Student: The target is a DUF7352 domain-containing protein from an archaeon.

Target sequence: MKIFKYELKITDYQSLYLFEGAKILHIAEQDGKLFLWALVNPVAKHSWTVKIRIVGKGDSFNDIEEFPDFLGTAIMRSGSLVFHVFANLETKKQ

Starting antibody Fv: VH: QVQLQESGPGLVKPSQTLSLTCTVSAYSITSLSAWNWIRQHPGKGLEWIGYIDLLGSTYYNPSLKSRVTISRDTSKNQFSLKLSSVTAADTAVYYCARGDGRYTLASWGQGTTLTVSS VL: DIQMTQSPSSLSASVGDRVTITCRASQNLFDELAWYQQKPGKVPKPLIYSASKLASGVPSRFSGSGSGTDFTLTISSLQPEDVATYFCHQDLGNTSTFGAGTKLELK

Folding the sequences together gives this model.
Amino acid sequence: MKIFKYELKITDYQSLYLFEGAKILHIAEQDGKLFLWALVNPVAKHSWTVKIRIVGKGDSFNDIEEFPDFLGTAIMRSGSLVFHVFANLETKKQ
Amino acid sequence: QVQLQESGPGLVKPSQTLSLTCTVSAYSITSLSAWNWIRQHPGKGLEWIGYIDLLGSTYYNPSLKSRVTISRDTSKNQFSLKLSSVTAADTAVYYCARGDGRYTLASWGQGTTLTVSS
Amino acid sequence: DIQMTQSPSSLSASVGDRVTITCRASQNLFDELAWYQQKPGKVPKPLIYSASKLASGVPSRFSGSGSGTDFTLTISSLQPEDVATYFCHQDLGNTSTFGAGTKLELK
Repeated sequence: MKIFKYELKITDYQSLYLFEGAKILHIAEQDGKLFLWALVNPVAKHSWTVKIRIVGKGDSFNDIEEFPDFLGTAIMRSGSLVFHVFANLETKKQ
Repeated sequence: QVQLQESGPGLVKPSQTLSLTCTVSAYSITSLSAWNWIRQHPGKGLEWIGYIDLLGSTYYNPSLKSRVTISRDTSKNQFSLKLSSVTAADTAVYYCARGDGRYTLASWGQGTTLTVSS
Repeated sequence: DIQMTQSPSSLSASVGDRVTITCRASQNLFDELAWYQQKPGKVPKPLIYSASKLASGVPSRFSGSGSGTDFTLTISSLQPEDVATYFCHQDLGNTSTFGAGTKLELK
């Protein structure tokens, strides 16, 4: 098992493509970018699609039932930007 | 509903820098969106130029990267395209568009024709 | 850099025909493939996102399928208003690419 880092787009919706059996560990800013860390088995199938919803200032979040899994909050630019990252980890609870 | 409107000079001479501005209304450019430029050459398909995100980070088509700058002015709710050292091959209709992640390029401006001619 | 091969480049079909347009990518896109419709003299509009999901207001005769490198746009029964150029589009990662387009005409 290895820990991989995935850059997230600064968008309201995106998909992240993980290895089967991966475990999402953390959401944080690093070097001005938004990242997700996951514990992965790099010899497993690379076929798990995780739907991600990012919520920030000015955004509506009226579709919370589609993204029930909270992954974390990233605080960027010394606190002036805050992003809350949600996902649908459907098929299995984490 | 978000609205986007391109503006620019219409005509540019070879070797000059073209400069286009997209004015965004009914939506803030500081929201979680990607602010794109796309062009379409006469009778041809679509070519993605690049985008700027909420953080001000820019991402460009590798074939144009050496000549492209995308920037924003949050006080005017605008983002802009500069393309340097233009030739006749840069003649196209230029579009700005908002990427919202769900539809990729959900909302488009009406387009503005930019002609490079001596 | 991801290459997109769209085929055919043009086709003619009759009202009521089933129309199939394909897009092939040079690397795995998973489901990050969109389809756009551009009617003559109009701006492009989204048809399909995430390979198979219909954009808002798109008639159900349109469908998308595929994953990985091979994707298909289908019009189950062609209508006169479907005369347009169709583009596939990928935005995996931080850059994006359009296919060259498929011009659809009535016979």

Tutor: All structures and changes in binding discussed here come from computation, not measurement.

Student: Numbering sequentially along each chain, what does light L29S do?

Tutor: It is predicted to be neutral. Neither leucine nor serine at this CDR-L1 position keeps a lasting contact with the target, which may be why a smaller, polar side chain makes little difference. The parent sequence stays as it is.

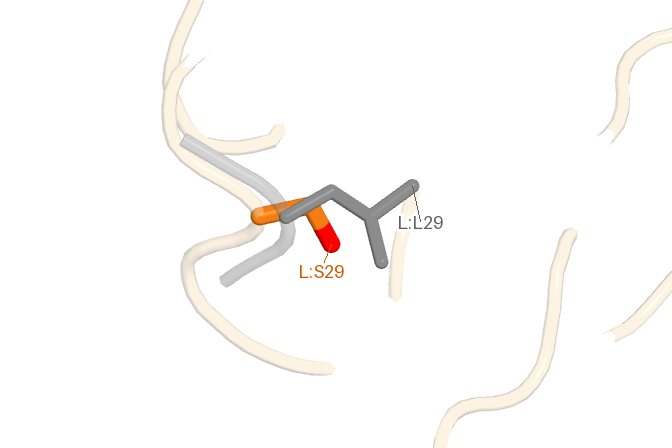
Light L29S has no target residue near enough to draw; close-ups show the old side chain in gray, the new in orange and target residues in blue. Each close-up shows one of several predicted models, with close polar atoms joined by dashes; some don't hold up in repeat predictions, and the text doesn't count them.

Student: What about heavy D53S, in CDR-H2?

Tutor: That is predicted to be very damaging, so D53 stays. The aspartate only grazes target I10, yet with serine the complex cannot be modelled with confidence. So slight a contact does not explain the result.

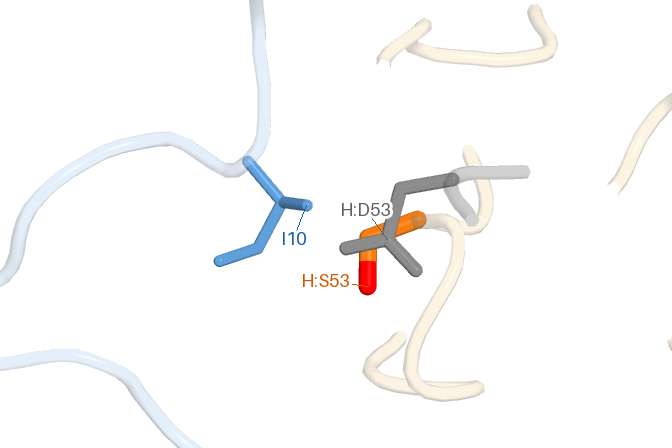
Heavy D53S is shown with target I10.

Student: How do light D91N and G93Y fare together?

Tutor: The pair is predicted to be beneficial, and this design becomes the parent sequence. Both CDR-L3 positions make backbone hydrogen bonds to target K9, before and after. Asparagine gives up the aspartate's salt bridge to K9, so that charge pairing appears dispensable here. The contacts do not explain the gain, and neither change can be credited alone.

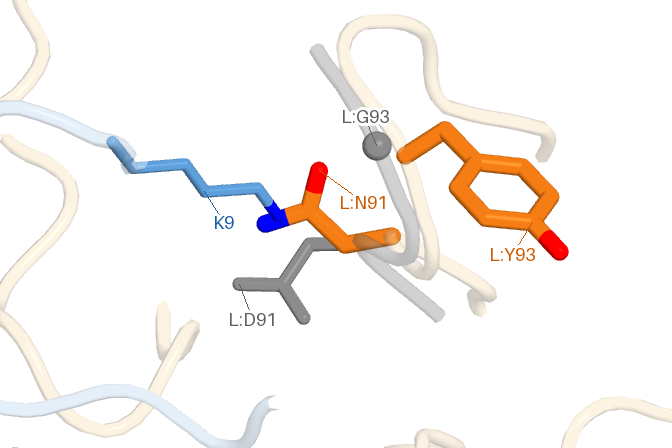
Light D91N and G93Y are shown with target K9.

Student: And heavy L54Y?

Tutor: It underperforms badly in silico and is dropped. This CDR-H2 leucine rests against target I10 and F83. Tyrosine keeps both and also reaches L81, but a rigid ring with a polar hydroxyl probably fits this hydrophobic patch less well. Touching more of the target does not guarantee a better design.

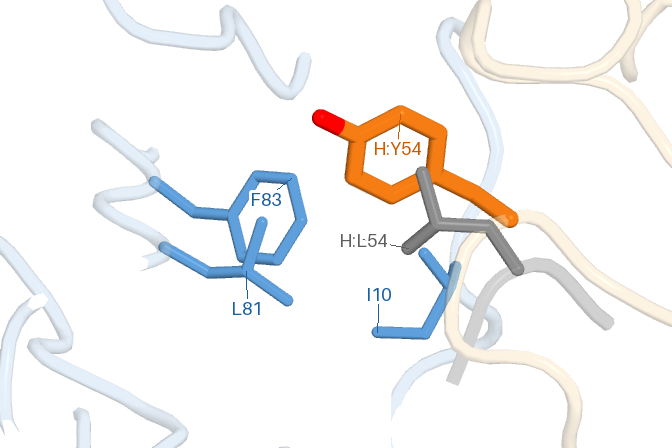
Heavy L54Y is shown with target I10, L81 and F83.

Student: What happens with heavy L32Y, in CDR-H1?

Tutor: The change is predicted to be very harmful. Leucine nestles among target I10, T11, D12, I54 and F83. Tyrosine retains T11, D12 and F83 and hydrogen-bonds to target D59, but loses I10 and I54, while heavy D53 also loses contact with I10. The new polar bond seems a poor trade for that hydrophobic fit. Leucine stays.

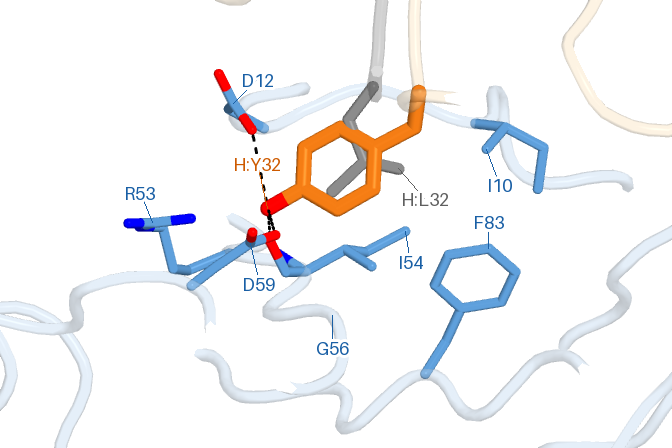
Heavy L32Y is shown with target residues including I10, D12, I54, D59 and F83.

Student: How about heavy R102Y, in CDR-H3?

Tutor: It is predicted to be tolerated, with no clear gain, so the parent sequence keeps arginine. Both side chains lie against target Y13, suggesting that either a long arginine or an aromatic ring can cover it. Elsewhere, heavy L54 trades target I10 for L81.

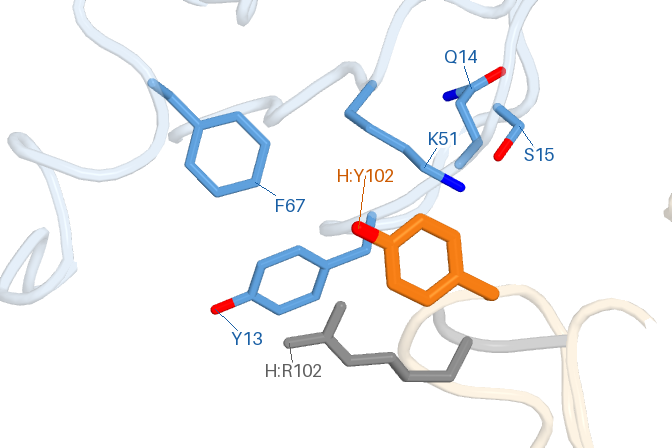
Heavy R102Y is shown with target Y13, Q14, S15, K51 and F67.

Student: What does light L92F do in CDR-L3?

Tutor: This design underperforms in silico and is set aside. Like leucine, phenylalanine contacts target Y17, and it adds a backbone hydrogen bond to K9. However, light Y93 loses its own bond to K9, heavy Y59 its bond to target E7, and heavy D53 its contact with I10. New links from heavy R102 to target D63 and light E32 to target S15 apparently cannot compensate.

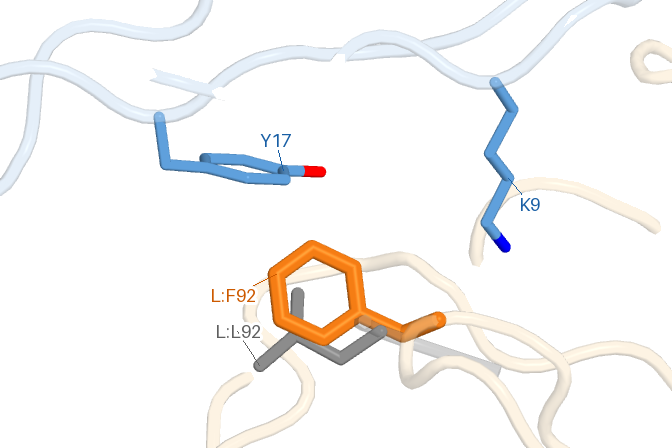
Light L92F is shown with target K9 and Y17.

Student: And heavy D100G, in CDR-H3?

Tutor: It is predicted to be advantageous and joins the parent sequence. Aspartate and glycine both only skim target D12, but heavy R102 now forms a salt bridge with target D63. Glycine may let the loop settle more comfortably, and it also removes a negative charge near the acidic D12.

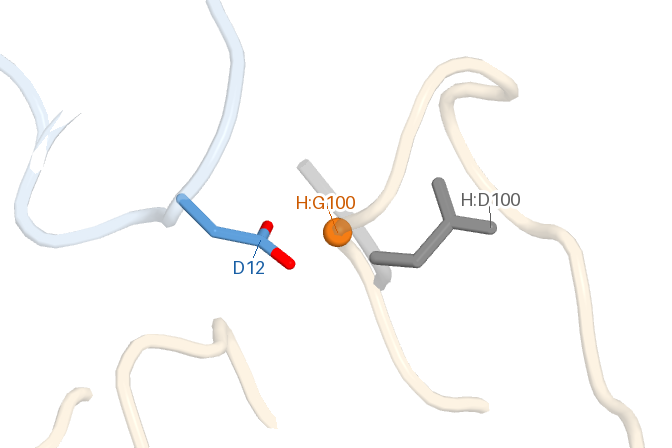
Heavy D100G is shown with target D12.

Student: How does light L92F fare in this new parent sequence?

Tutor: Here it is predicted to be strongly deleterious, and leucine remains. Either residue touches target Y17, but with phenylalanine, light D31 no longer rests against Y17 and light N94 loses its hydrogen bond to target E7. In both backgrounds, the larger ring seems to unsettle other contacts.

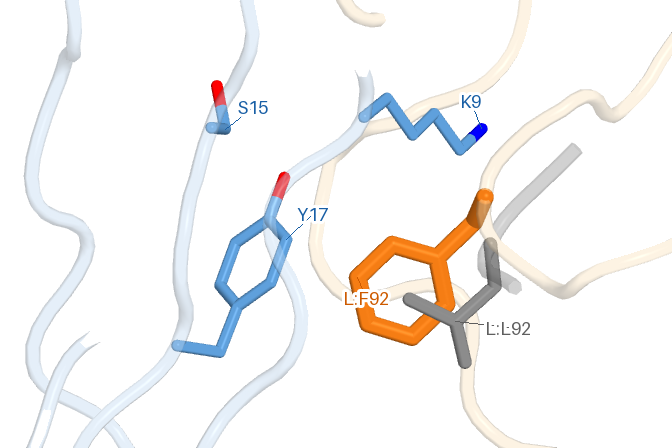
Light L92F is shown with target K9, S15 and Y17.

Student: What if light F30S is combined with light L92Y?

Tutor: Together they are predicted to be highly damaging, and neither is kept. F30, in CDR-L1, lies against target Y17 and H46; serine leaves both and hydrogen-bonds to target T49. Y92 still touches Y17, but light D31 and E32 lose their hydrogen bonds to it, with E32 turning to target S15 and K51. Disrupting the cluster around Y17 is a plausible cause, though the blame cannot be divided between the changes.

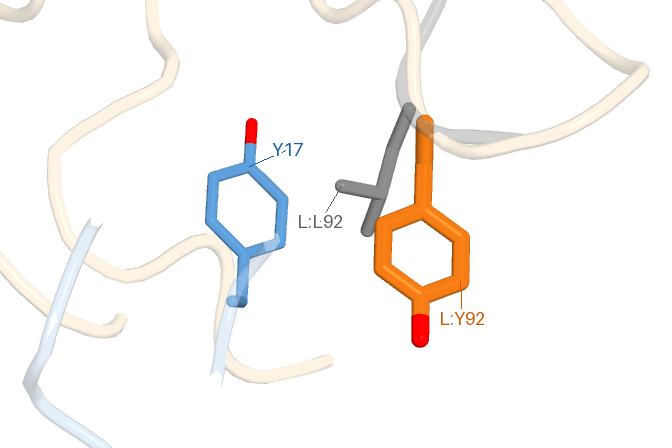
Light L92Y, one of this design's changes, is shown with target Y17.

Student: What about heavy G100Y?

Tutor: Tyrosine is predicted to be harmful, so glycine stays. The ring has only the same marginal contact with target D12. Since glycine does better than both an acidic and an uncharged residue, its small size or flexibility may matter more than charge alone.

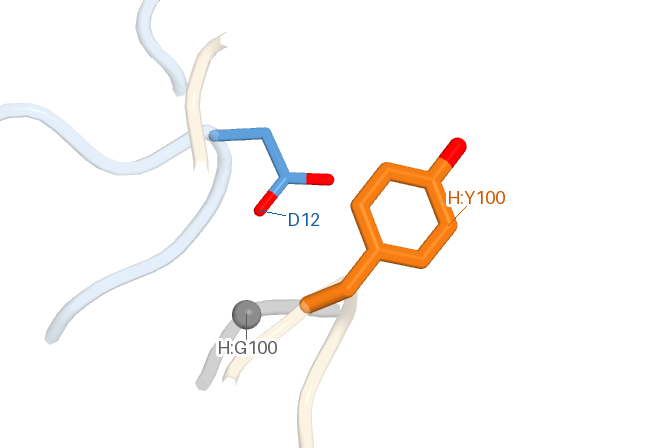
Heavy G100Y is shown with target D12.

Student: And heavy A34L, in CDR-H1?

Tutor: It outperforms the parent sequence in silico and is carried forward. Alanine hardly reaches target T11, whereas leucine sits against both T11 and K9. Heavy Y59 also gains contact with target E7. Leucine probably fills spare room, where the carbon portions of lysine and threonine offer it a nonpolar surface.

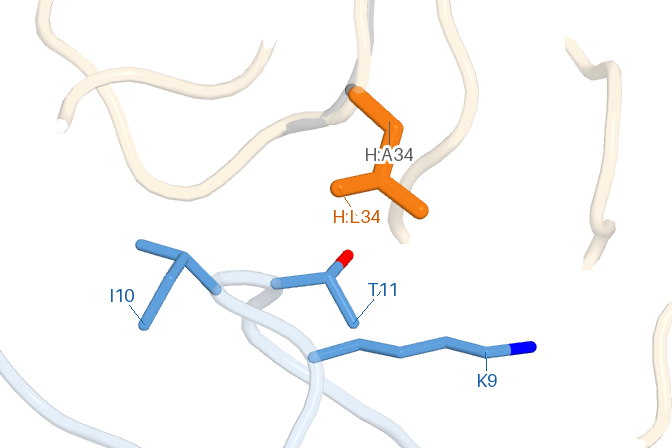
Heavy A34L is shown with target K9, I10 and T11.

Student: What does heavy D53L do?

Tutor: It is predicted to be very deleterious and is discarded. In the parent sequence, aspartate rests against target I10; leucine, although hydrophobic, only brushes it. Heavy L55 gains contact with target R77 and L81, but heavy L34 loses K9, heavy Y59 loses E7 and light D31 loses its close fit against Y17. Light K53 also comes near the like-charged target K51. The whole interface seems to shift.

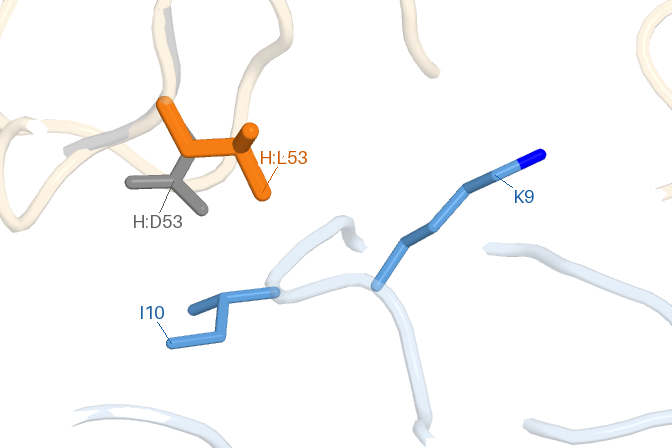
Heavy D53L is shown with target K9 and I10.

Student: How does heavy R102Y fare in the current parent sequence?

Tutor: Again it is predicted to be harmless, and arginine is retained. This time R102 has salt bridges to target D63 and E66 as well as its contact with Y13. Tyrosine keeps only Y13 and does about as well, suggesting that those bridges add little or that the ring makes up for them.

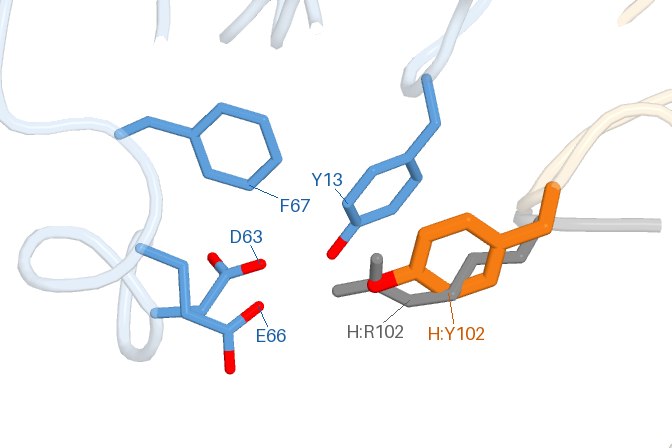
Heavy R102Y is shown with target Y13, D63, E66 and F67.

Student: And heavy D53F?

Tutor: It underperforms severely in silico, so aspartate stays. Phenylalanine keeps the contact with target I10, while heavy L55 gains target G32 and L81, and heavy Y59 bonds to target K33. But heavy L32 loses its backbone hydrogen bond with target D12, heavy L34 loses T11, and L55 loses its backbone bond to R77. With serine, leucine and phenylalanine all faring poorly, the carboxylate may help hold the heavy-chain loops in shape.

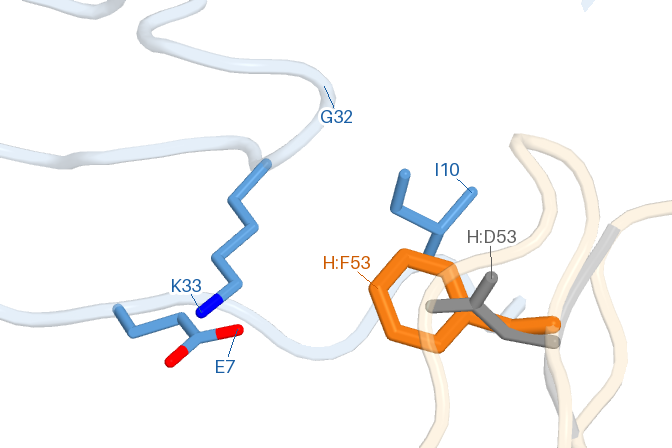
Heavy D53F is shown with target E7, I10, G32 and K33.

Student: What about heavy Y51M, in CDR-H2?

Tutor: Methionine is predicted to be damaging and is not adopted. Tyrosine lightly touches target K9, methionine makes no consistent target contact, and heavy Y59 no longer lies against target E7. The Y51 ring may work mainly by supporting its neighbours.

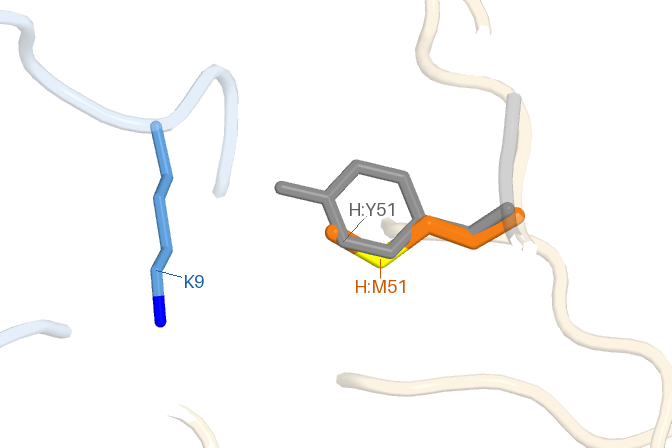
Heavy Y51M is shown with target K9.

Student: What happens with heavy R102L and light F30Q together?

Tutor: The combination is predicted to be severely harmful, and the parent sequence stands. Leucine loses the salt bridges to target D63 and E66 and scarcely meets Y13. Glutamine keeps target Y17 but exchanges H46 for S47, hydrogen-bonding to its backbone. Light D31 and E32 again lose their hydrogen bonds to Y17, and E32 turns to target S15. Either change, or both, could be responsible.

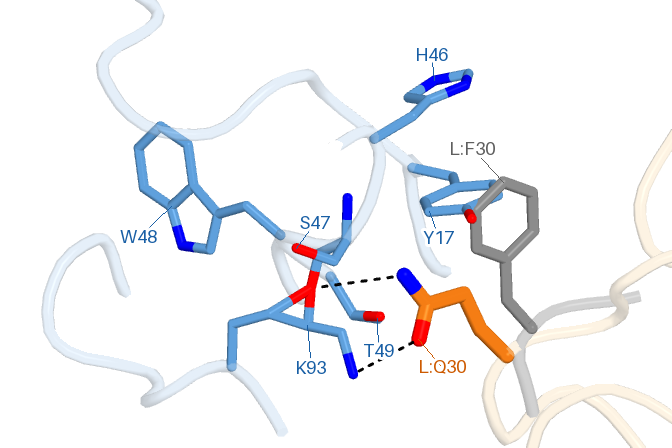
Light F30Q, one of this design's changes, is shown with target residues including Y17, H46, S47 and T49.

Student: Which design is best overall?

Tutor: The one carrying light D91N and G93Y with heavy D100G and A34L. It far outperforms the starting design in silico, and its interface is modelled with confidence.

Final sequence: VH: QVQLQESGPGLVKPSQTLSLTCTVSAYSITSLSLWNWIRQHPGKGLEWIGYIDLLGSTYYNPSLKSRVTISRDTSKNQFSLKLSSVTAADTAVYYCARGGGRYTLASWGQGTTLTVSS VL: DIQMTQSPSSLSASVGDRVTITCRASQNLFDELAWYQQKPGKVPKPLIYSASKLASGVPSRFSGSGSGTDFTLTISSLQPEDVATYFCHQNLYNTSTFGAGTKLELK

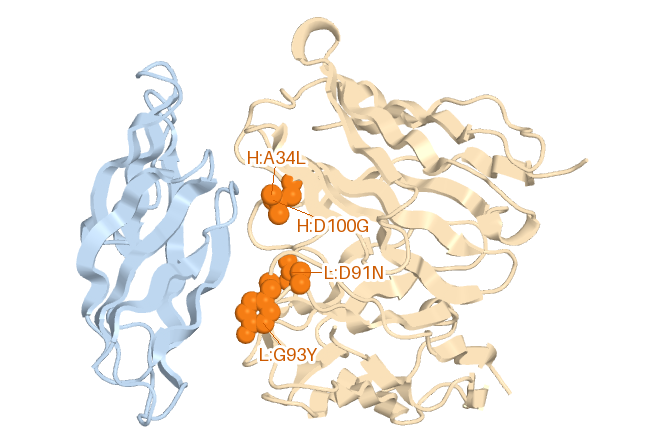
The final complex shows the target in pale blue, the binder in pale orange and the side chains that differ from the start as orange spheres.

Student: So what does this target want from a binder?

Tutor: The predictions favor a close fit around the target loop from K9 to D12 and the hydrophobic patch beside it. Heavy L32 and L54 cover target I10 and F83, heavy L55 reaches M76, and heavy L34 fills the space by K9 and T11. Backbone hydrogen bonds from heavy L32, S33 and G101 and light N91 and Y93 secure that loop, while heavy Y59 and light N94 bond to target E7.

They also favor enclosing target Y17 with light F30 and L92, with hydrogen bonds from light D31 and E32, although F30 is only ever changed alongside another residue. Target Y13 accepts either arginine or tyrosine at heavy 102. Heavy D53, Y51 and G100 are preferred despite their modest direct contact.

The predictions disfavor tyrosine at heavy 32, 54 or 100, phenylalanine at light 92, and every tested replacement of heavy D53. Here, added bulk is favored where leucine appears to fill a gap, and disfavored where it disturbs contacts already in place.